The starting design is a 74-residue minibinder directed at a ChsH2 C-terminal OB-fold domain-containing protein from Pseudomonadota. Nothing here is measured: the structures and all effects on binding are a model's predictions.

Target sequence: MSDEQDVITDIETPIYLKYNFTAGLAPSRFLTQLKNGKLTGQRRAEPDAPVYVPPRGSCPASGMPTDEEVEVSDKATVQSFTIVHIPIPNNPIQPPFVVANLVADGANISFIHLMSECVNEEVRIGQRVQAVWKPEEEWDYAMDNIRYFKPIDEPDVAVDMIGKLPVTGLEE

Starting design: HHYQEGDELLIENNFAVDGLYVELRFYEDEDGELYVLVDSKVPPEEIQDLIDLLAEFAEYAFGKEIVSVTINYN

Backbone model:
């Protein structure tokens, strides 16, 4: 299958977590959009279906294909976070650093990325953040085109709303 | 295990389940043994699988066994 040679089989995260997943068009489109400075997700082709970032070939809740690409914001909300205080082998990031599960505005499922330009002890669930991108000339087919997410001056999302509703501008 | 002054904090995990906070703190004591203190608003039986998974990742990362997990549930 010629398309499999263009499909990335893993996604490298800032903390060097890698996944092997079955290759498909969804991960390739996602990485292509990252090359163009856009975050995208995929969903089932029905209104209000959950938007997955990074995209998945099928919806975990229903088993149905996720054929529709959706652009999402590079603003996000912290769903959970980890503060790393000691060096991790084979990870060039100097401690301390923060890794967060983030839900982008327009998405329904979290993804993992680095946080920075923050006071680590002040990071909190519900905190509003925005992507800090590499210069465009350095963009590649990779999630690390976004260097990290940094806090922004917006009110926190209430913790009891985390994981219940998408942050789309239509919900509180 | 319980926290002793001088133990090294390695990583902190912070998440919520249905708006209820859970915090895990991974420490290394002076003997090099790893232990975990959990502060949870969620009943432990609802998060035990997640705690076990996080502990397994930490054991892989540090190359040694976690000798105790203590959960403070409110």

The binder lays its first strand alongside target residues F81 to I86. Binder L10, E12 and N14 make backbone hydrogen bonds with target H85, I83 and F81, respectively, and binder N13 hydrogen-bonds to target T82. From the binder's second strand, Y21 reaches target I125 and V159, while F62 in its helix rests on target I86. Each trial modifies the incumbent, the best design so far, and is compared with it.

## Trial 1: L10E

Binder L10 pairs with the backbone of target H85 and leans against target I86. With glutamate in its place, the design is predicted to bind far more weakly, and the start remains the incumbent.

The variant has no reliable bound structure to inspect. A likely cause is the cost of stripping water from a carboxylate to set it beside a nonpolar isoleucine.

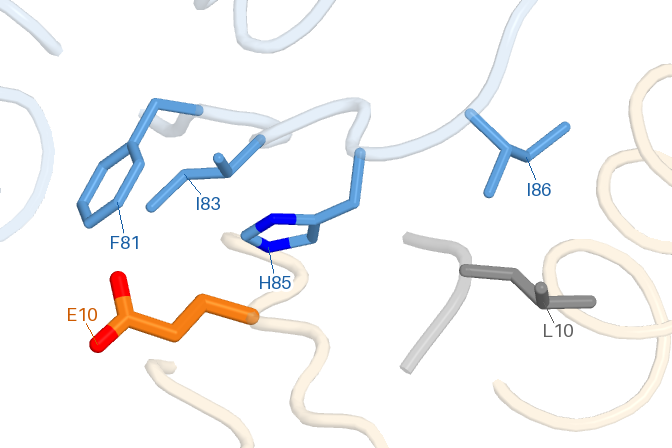
L10E laid onto the earlier design's pose, with the old side chain gray, the new one orange, and target F81, I83, H85 and I86 blue. Throughout, dashed lines are the polar contacts of just the one model drawn; the discussion ignores those that don't recur across predictions.

## Trial 2: N14W

Binder N14 lies against target F81, and their backbones are hydrogen-bonded. Substituting tryptophan makes predicted binding much stronger, so this variant becomes the incumbent.

W14 keeps both interactions with F81, while binder F62 loses contact with target I86. Since the partner is unchanged, the gain probably reflects a better match: a broad aromatic ring can cover a phenylalanine more fully than a small polar amide can.

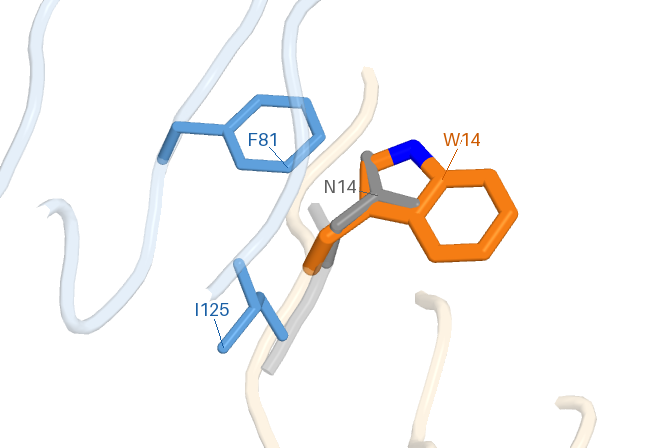
N14W beside target F81 and I125.

## Trial 3: A16L

In the incumbent, binder A16 sets its methyl group against target I125. Enlarging it to leucine is predicted to be severely damaging, and alanine stays.

The model cannot place this variant with any certainty. Leucine suits isoleucine chemically, so the trouble is more likely size, with too little room for a longer, branched side chain.

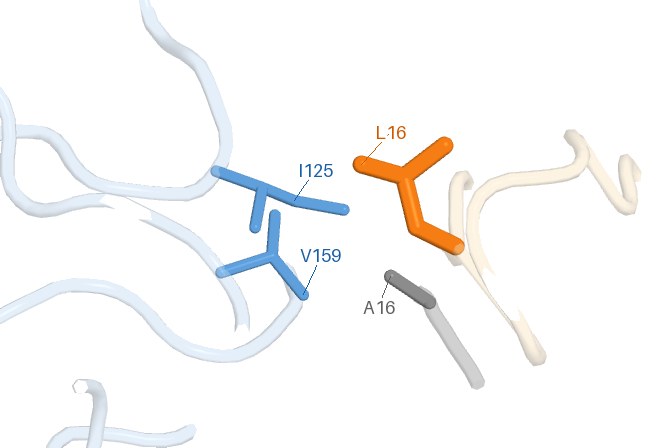
A16L with target I125 and V159.

## Trial 4: E12F+D18E

Binder E12 pairs with the backbone of target I83, lies against I83 and H85, and hydrogen-bonds to that histidine. Binder D18, in a loop, only grazes target D160 and K164. The double variant is a far poorer predicted binder, and neither substitution is kept.

No dependable complex emerges. Losing the polar partner of H85 is the more obvious suspect, since D18E preserves charge at a peripheral site, but this trial cannot separate the two.

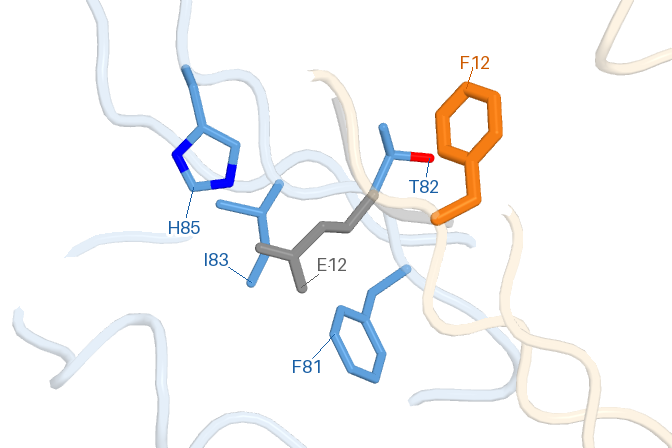
E12F overlaid on the earlier pose, with target F81, T82, I83 and H85.

## Trial 5: Y21W

Tryptophan replaces binder Y21, the second-strand residue that spans target I125 and V159. Predicted binding is much weaker, and the incumbent stands.

W21 makes no lasting contact with the target. Its larger fused ring may be unable to settle where the tyrosine does, leaving this nonpolar patch less well covered.

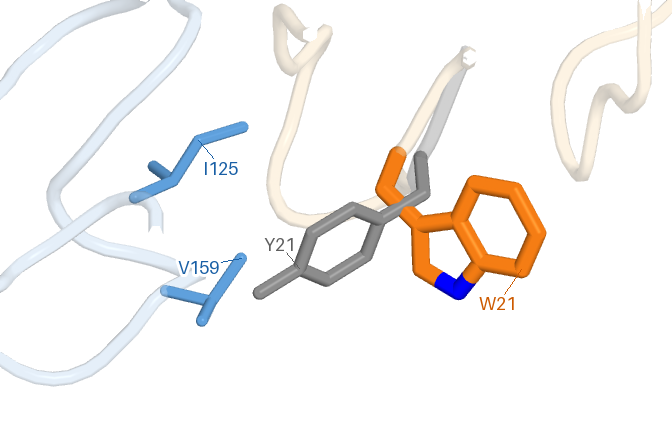
Y21W near target I125 and V159.

## Trial 6: Y21L

The same binder tyrosine, resting on target I125 and V159, now becomes leucine. This substitution is predicted to be tolerated, with about the same binding, so Y21 is retained.

L21 keeps the contact with V159 but gives up I125. Apparently neither the ring nor the hydroxyl is essential, provided the side chain fits and still reaches the valine.

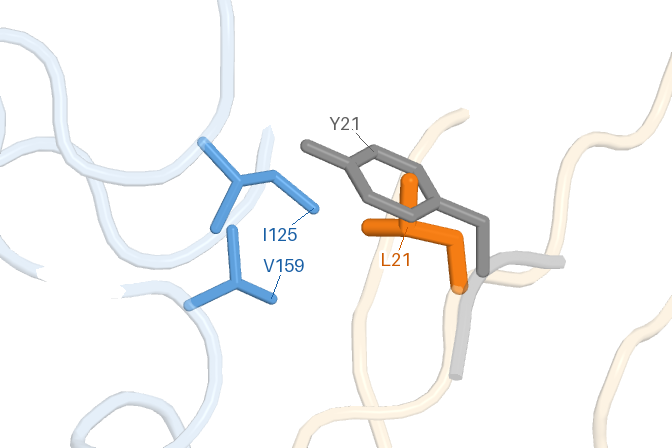
Y21L near target I125 and V159.

## Trial 7: L9H

Binder L9, early in the first strand, touches target H85. A histidine here is predicted to be very harmful and is not carried forward.

The binder's position on the target becomes uncertain, so contacts offer no explanation. Perhaps the rigid, polar ring fits poorly beside H85, or perhaps it disturbs the binder's own strand.

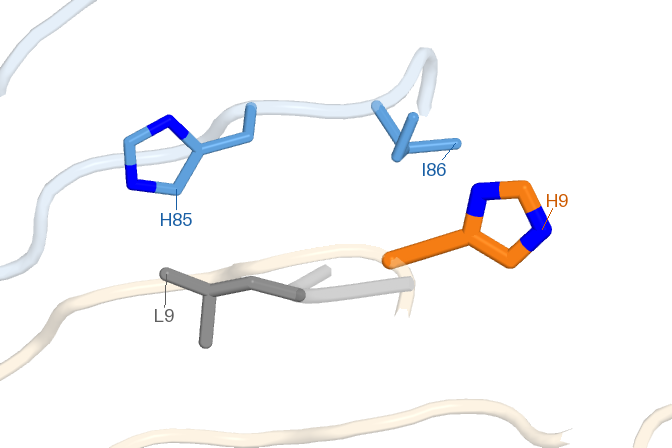
L9H overlaid on the earlier pose, with target H85 and I86.

## Trial 8: L53Q

Binder L53 sits in the helix and has no persistent contact with the target. With glutamine there, the design is predicted to bind more tightly. The incumbent now carries N14W+L53Q.

Q53 has no steady target partner either, although binder F62 regains its contact with target I86. Direct contacts at position 53 do not explain the gain; the substitution may subtly alter how the helix sits.

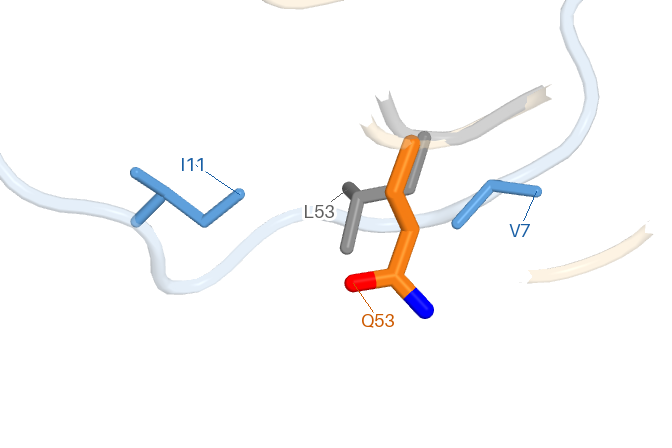
L53Q, with the old binder laid onto the new pose, near target V7 and I11.

## Trial 9: G19P

Proline replaces binder G19, a loop residue that just brushes target V159 and D160. The result is a much poorer predicted binder, and glycine stays.

No well-defined binding mode remains. Such faint contacts are unlikely to account for so large an effect. More plausibly, the loop needs a backbone shape that flexible glycine can adopt and ring-constrained proline cannot.

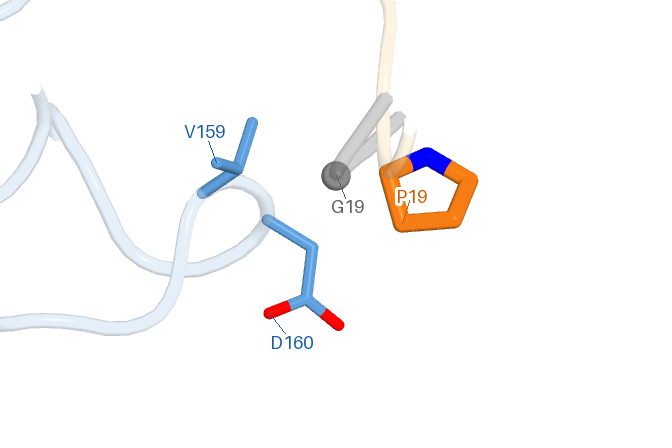
G19P with target V159 and D160.

## Trial 10: L54Y+F62K

Both substitutions lie in the binder's helix, where L54 has no stable target contact and F62 rests against target I86 and I88. Together they are predicted to be advantageous, and both join the incumbent.

The binder shifts on the target. Y54 meets target P14, and K62 keeps contact with I86, presumably through its hydrocarbon stem. Binder F57 and Y60 now reach target I88, and Y60 hydrogen-bonds to the backbone of target P89, while binder I11 leaves target V84. Broader engagement of the helix is a reasonable explanation, but neither substitution can take the credit alone.

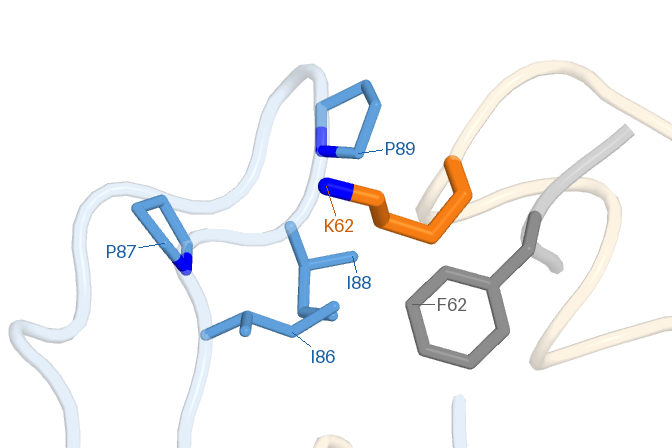
F62K with target I86, P87, I88 and P89.

## Trial 11: I11V+W14H

In the binder's first strand, I11 now only skims target T82, I83 and H85, while W14 pairs with and covers target F81. With valine and histidine in their places, predicted binding is about the same, and the incumbent is unchanged.

V11 remains marginal, and H14 preserves both interactions with F81. The pose shifts, with binder F57 trading target I15 for V84. A smaller flat ring may therefore suffice against F81, although the accompanying valine leaves that inference uncertain.

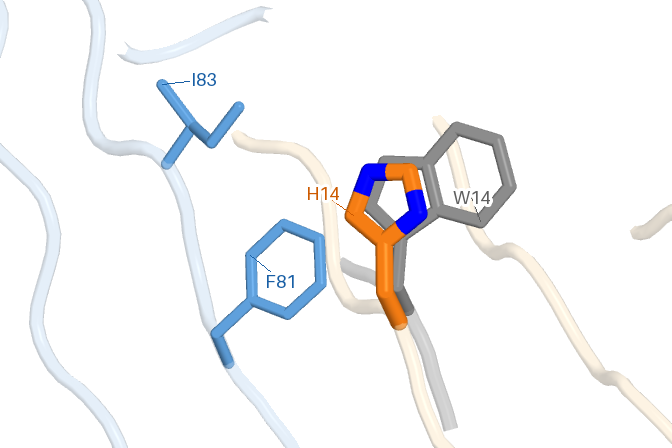
W14H beside target F81 and I83.

## Trial 12: Y54L+Y60L

Two tyrosines in the binder's helix become leucines. Y54 lies on target P14; Y60 nestles among target Y16, I88 and P89 and hydrogen-bonds to N90 and the P89 backbone. The variant is predicted to bind much more weakly, so both tyrosines stay.

L54 has no steady target contact, and L60 merely grazes target I8. As the binder moves, its F57 loses target I15 and its K62 loses target I86. The rings probably help seat the helix against the target's loops, though their separate contributions are unresolved.

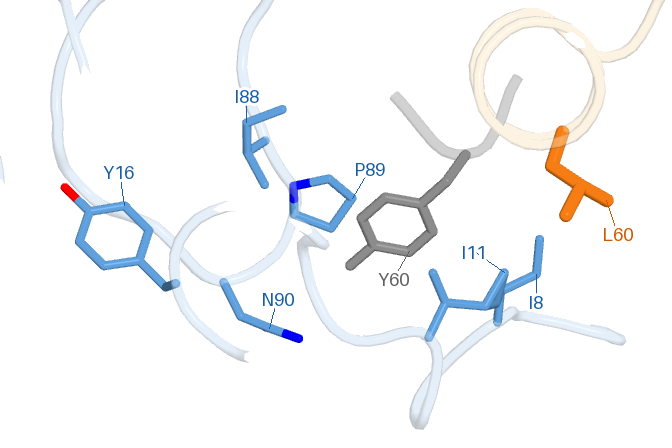
Y60L with target I8, I11, Y16, I88, P89 and N90.

## Trial 13: L9T

Binder L9, which lies against target H85, is changed to threonine. The substitution is predicted to be harmless but brings no gain, and leucine is kept.

The pose shifts, and T9 makes only glancing contact with H85. Close packing here thus seems dispensable, which suggests that the result with L9H owes more to introducing histidine than to removing leucine.

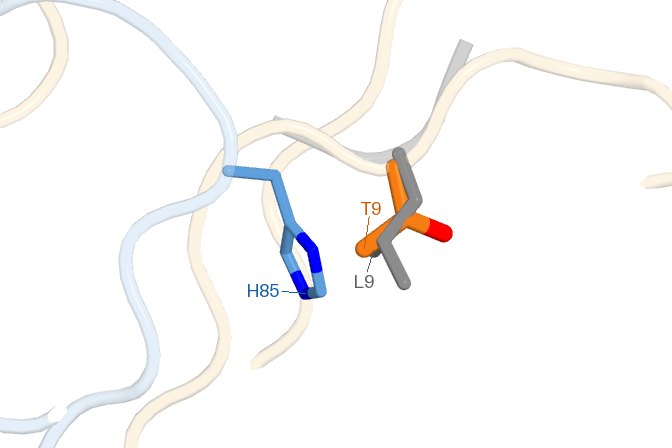
L9T next to target H85.

## Trial 14: Y60F

This substitution removes the hydroxyl from binder Y60, which contacts target Y16, I88 and P89 and hydrogen-bonds to N90 and the P89 backbone. Predicted binding is essentially unchanged, and the incumbent holds.

In a shifted pose, F60 retains only the packing against P89, and binder F57 loses target I15. The hydrogen bonds appear optional. Read alongside trial 12, this suggests that a ring against P89, the tyrosine at binder position 54, or both matter more.

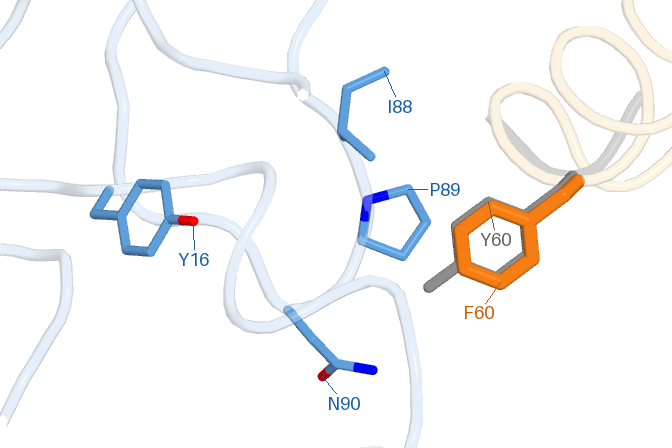
Y60F among target Y16, I88, P89 and N90.

## Trial 15: E12L

Leucine replaces binder E12, which pairs with target I83, lies against I83 and H85, and hydrogen-bonds to H85. The substitution is predicted to be highly damaging, and glutamate remains.

The model finds no convincing docked arrangement. Unlike trial 4, this trial isolates position 12. Leucine can offer backbone pairing and nonpolar surface, so the likely missing ingredient is the glutamate's polar interaction with H85.

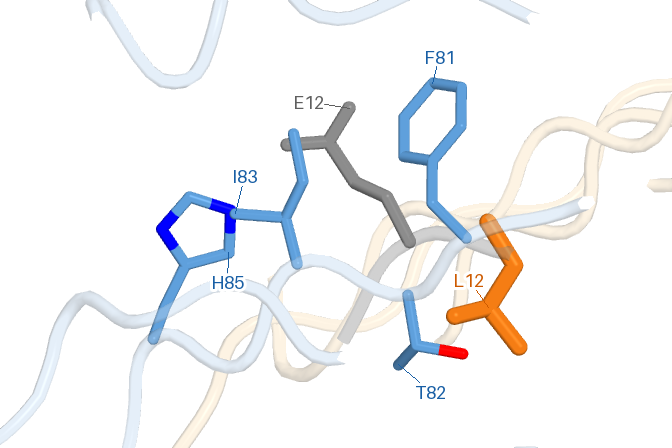
E12L overlaid on the earlier pose, with target F81, T82, I83 and H85.

## Trial 16: L10F+Y21R

Binder L10 pairs with target H85 and touches I86, while binder Y21 covers target I125 and V159. Phenylalanine and arginine are together predicted to be tolerated, with no clear advantage, and are not adopted.

F10 preserves the leucine's interactions, and R21 still meets V159, probably through its aliphatic stem. Binder L9 loses its packing against H85. Unless the substitutions offset each other, position 10 accepts a larger nonpolar group and position 21 accepts a charge on a long, flexible side chain.

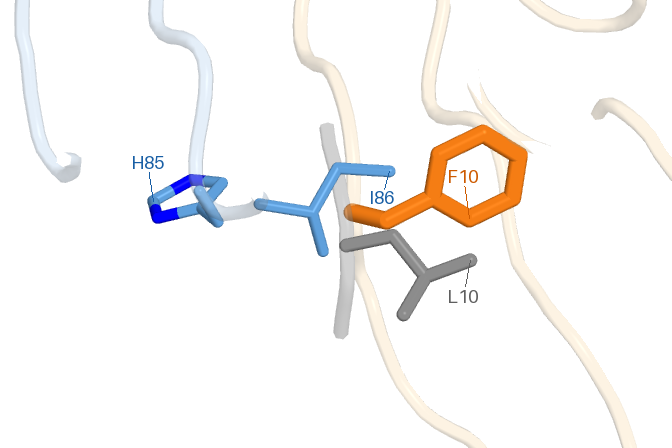
L10F with target H85 and I86.

## The best design and what the target wants

The best design is the incumbent from trial 10, carrying N14W+L53Q+L54Y+F62K. It is a far better predicted binder than the start, and its interface is modelled with confidence.

Final design: HHYQEGDELLIENWFAVDGLYVELRFYEDEDGELYVLVDSKVPPEEIQDLIDQYAEFAEYAKGKEIVSVTINYN

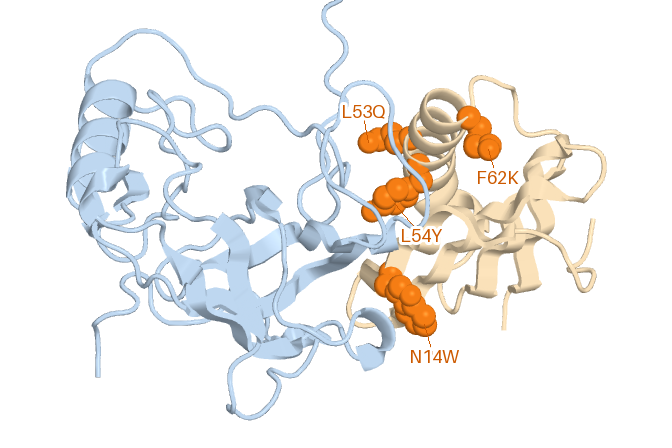
The whole final complex, with the target pale blue, the binder pale orange, and side chains that differ from the start as orange spheres.

The predictions favor a binder strand that pairs with target H85, I83 and F81 through positions 10, 12 and 14, with binder N13 hydrogen-bonding to target T82. Position 10 calls for a nonpolar side chain against target I86, position 12 for glutamate beside H85, and position 14 for a ring against F81, with tryptophan the best supported choice.

Around this strand, they favor a side chain at binder position 21 that reaches target V159, and a helix that presents aromatic rings to the target's loops: binder Y54 on target P14, F57 on I15, Y16 and I88, and tyrosine or phenylalanine at 60 on P89. Glutamine is preferred to leucine at binder position 53 despite having no steady target partner, while lysine at 62 is supported only as part of a pair with Y54.

In the binder, the predictions argue against glutamate at 10, a nonpolar replacement at 12, histidine at 9, proline at 19, and the added bulk of leucine at 16 or tryptophan at 21. Much of this target site is nonpolar, but extra hydrophobic surface appears to help only where it fits and leaves the polar contact with target H85 intact.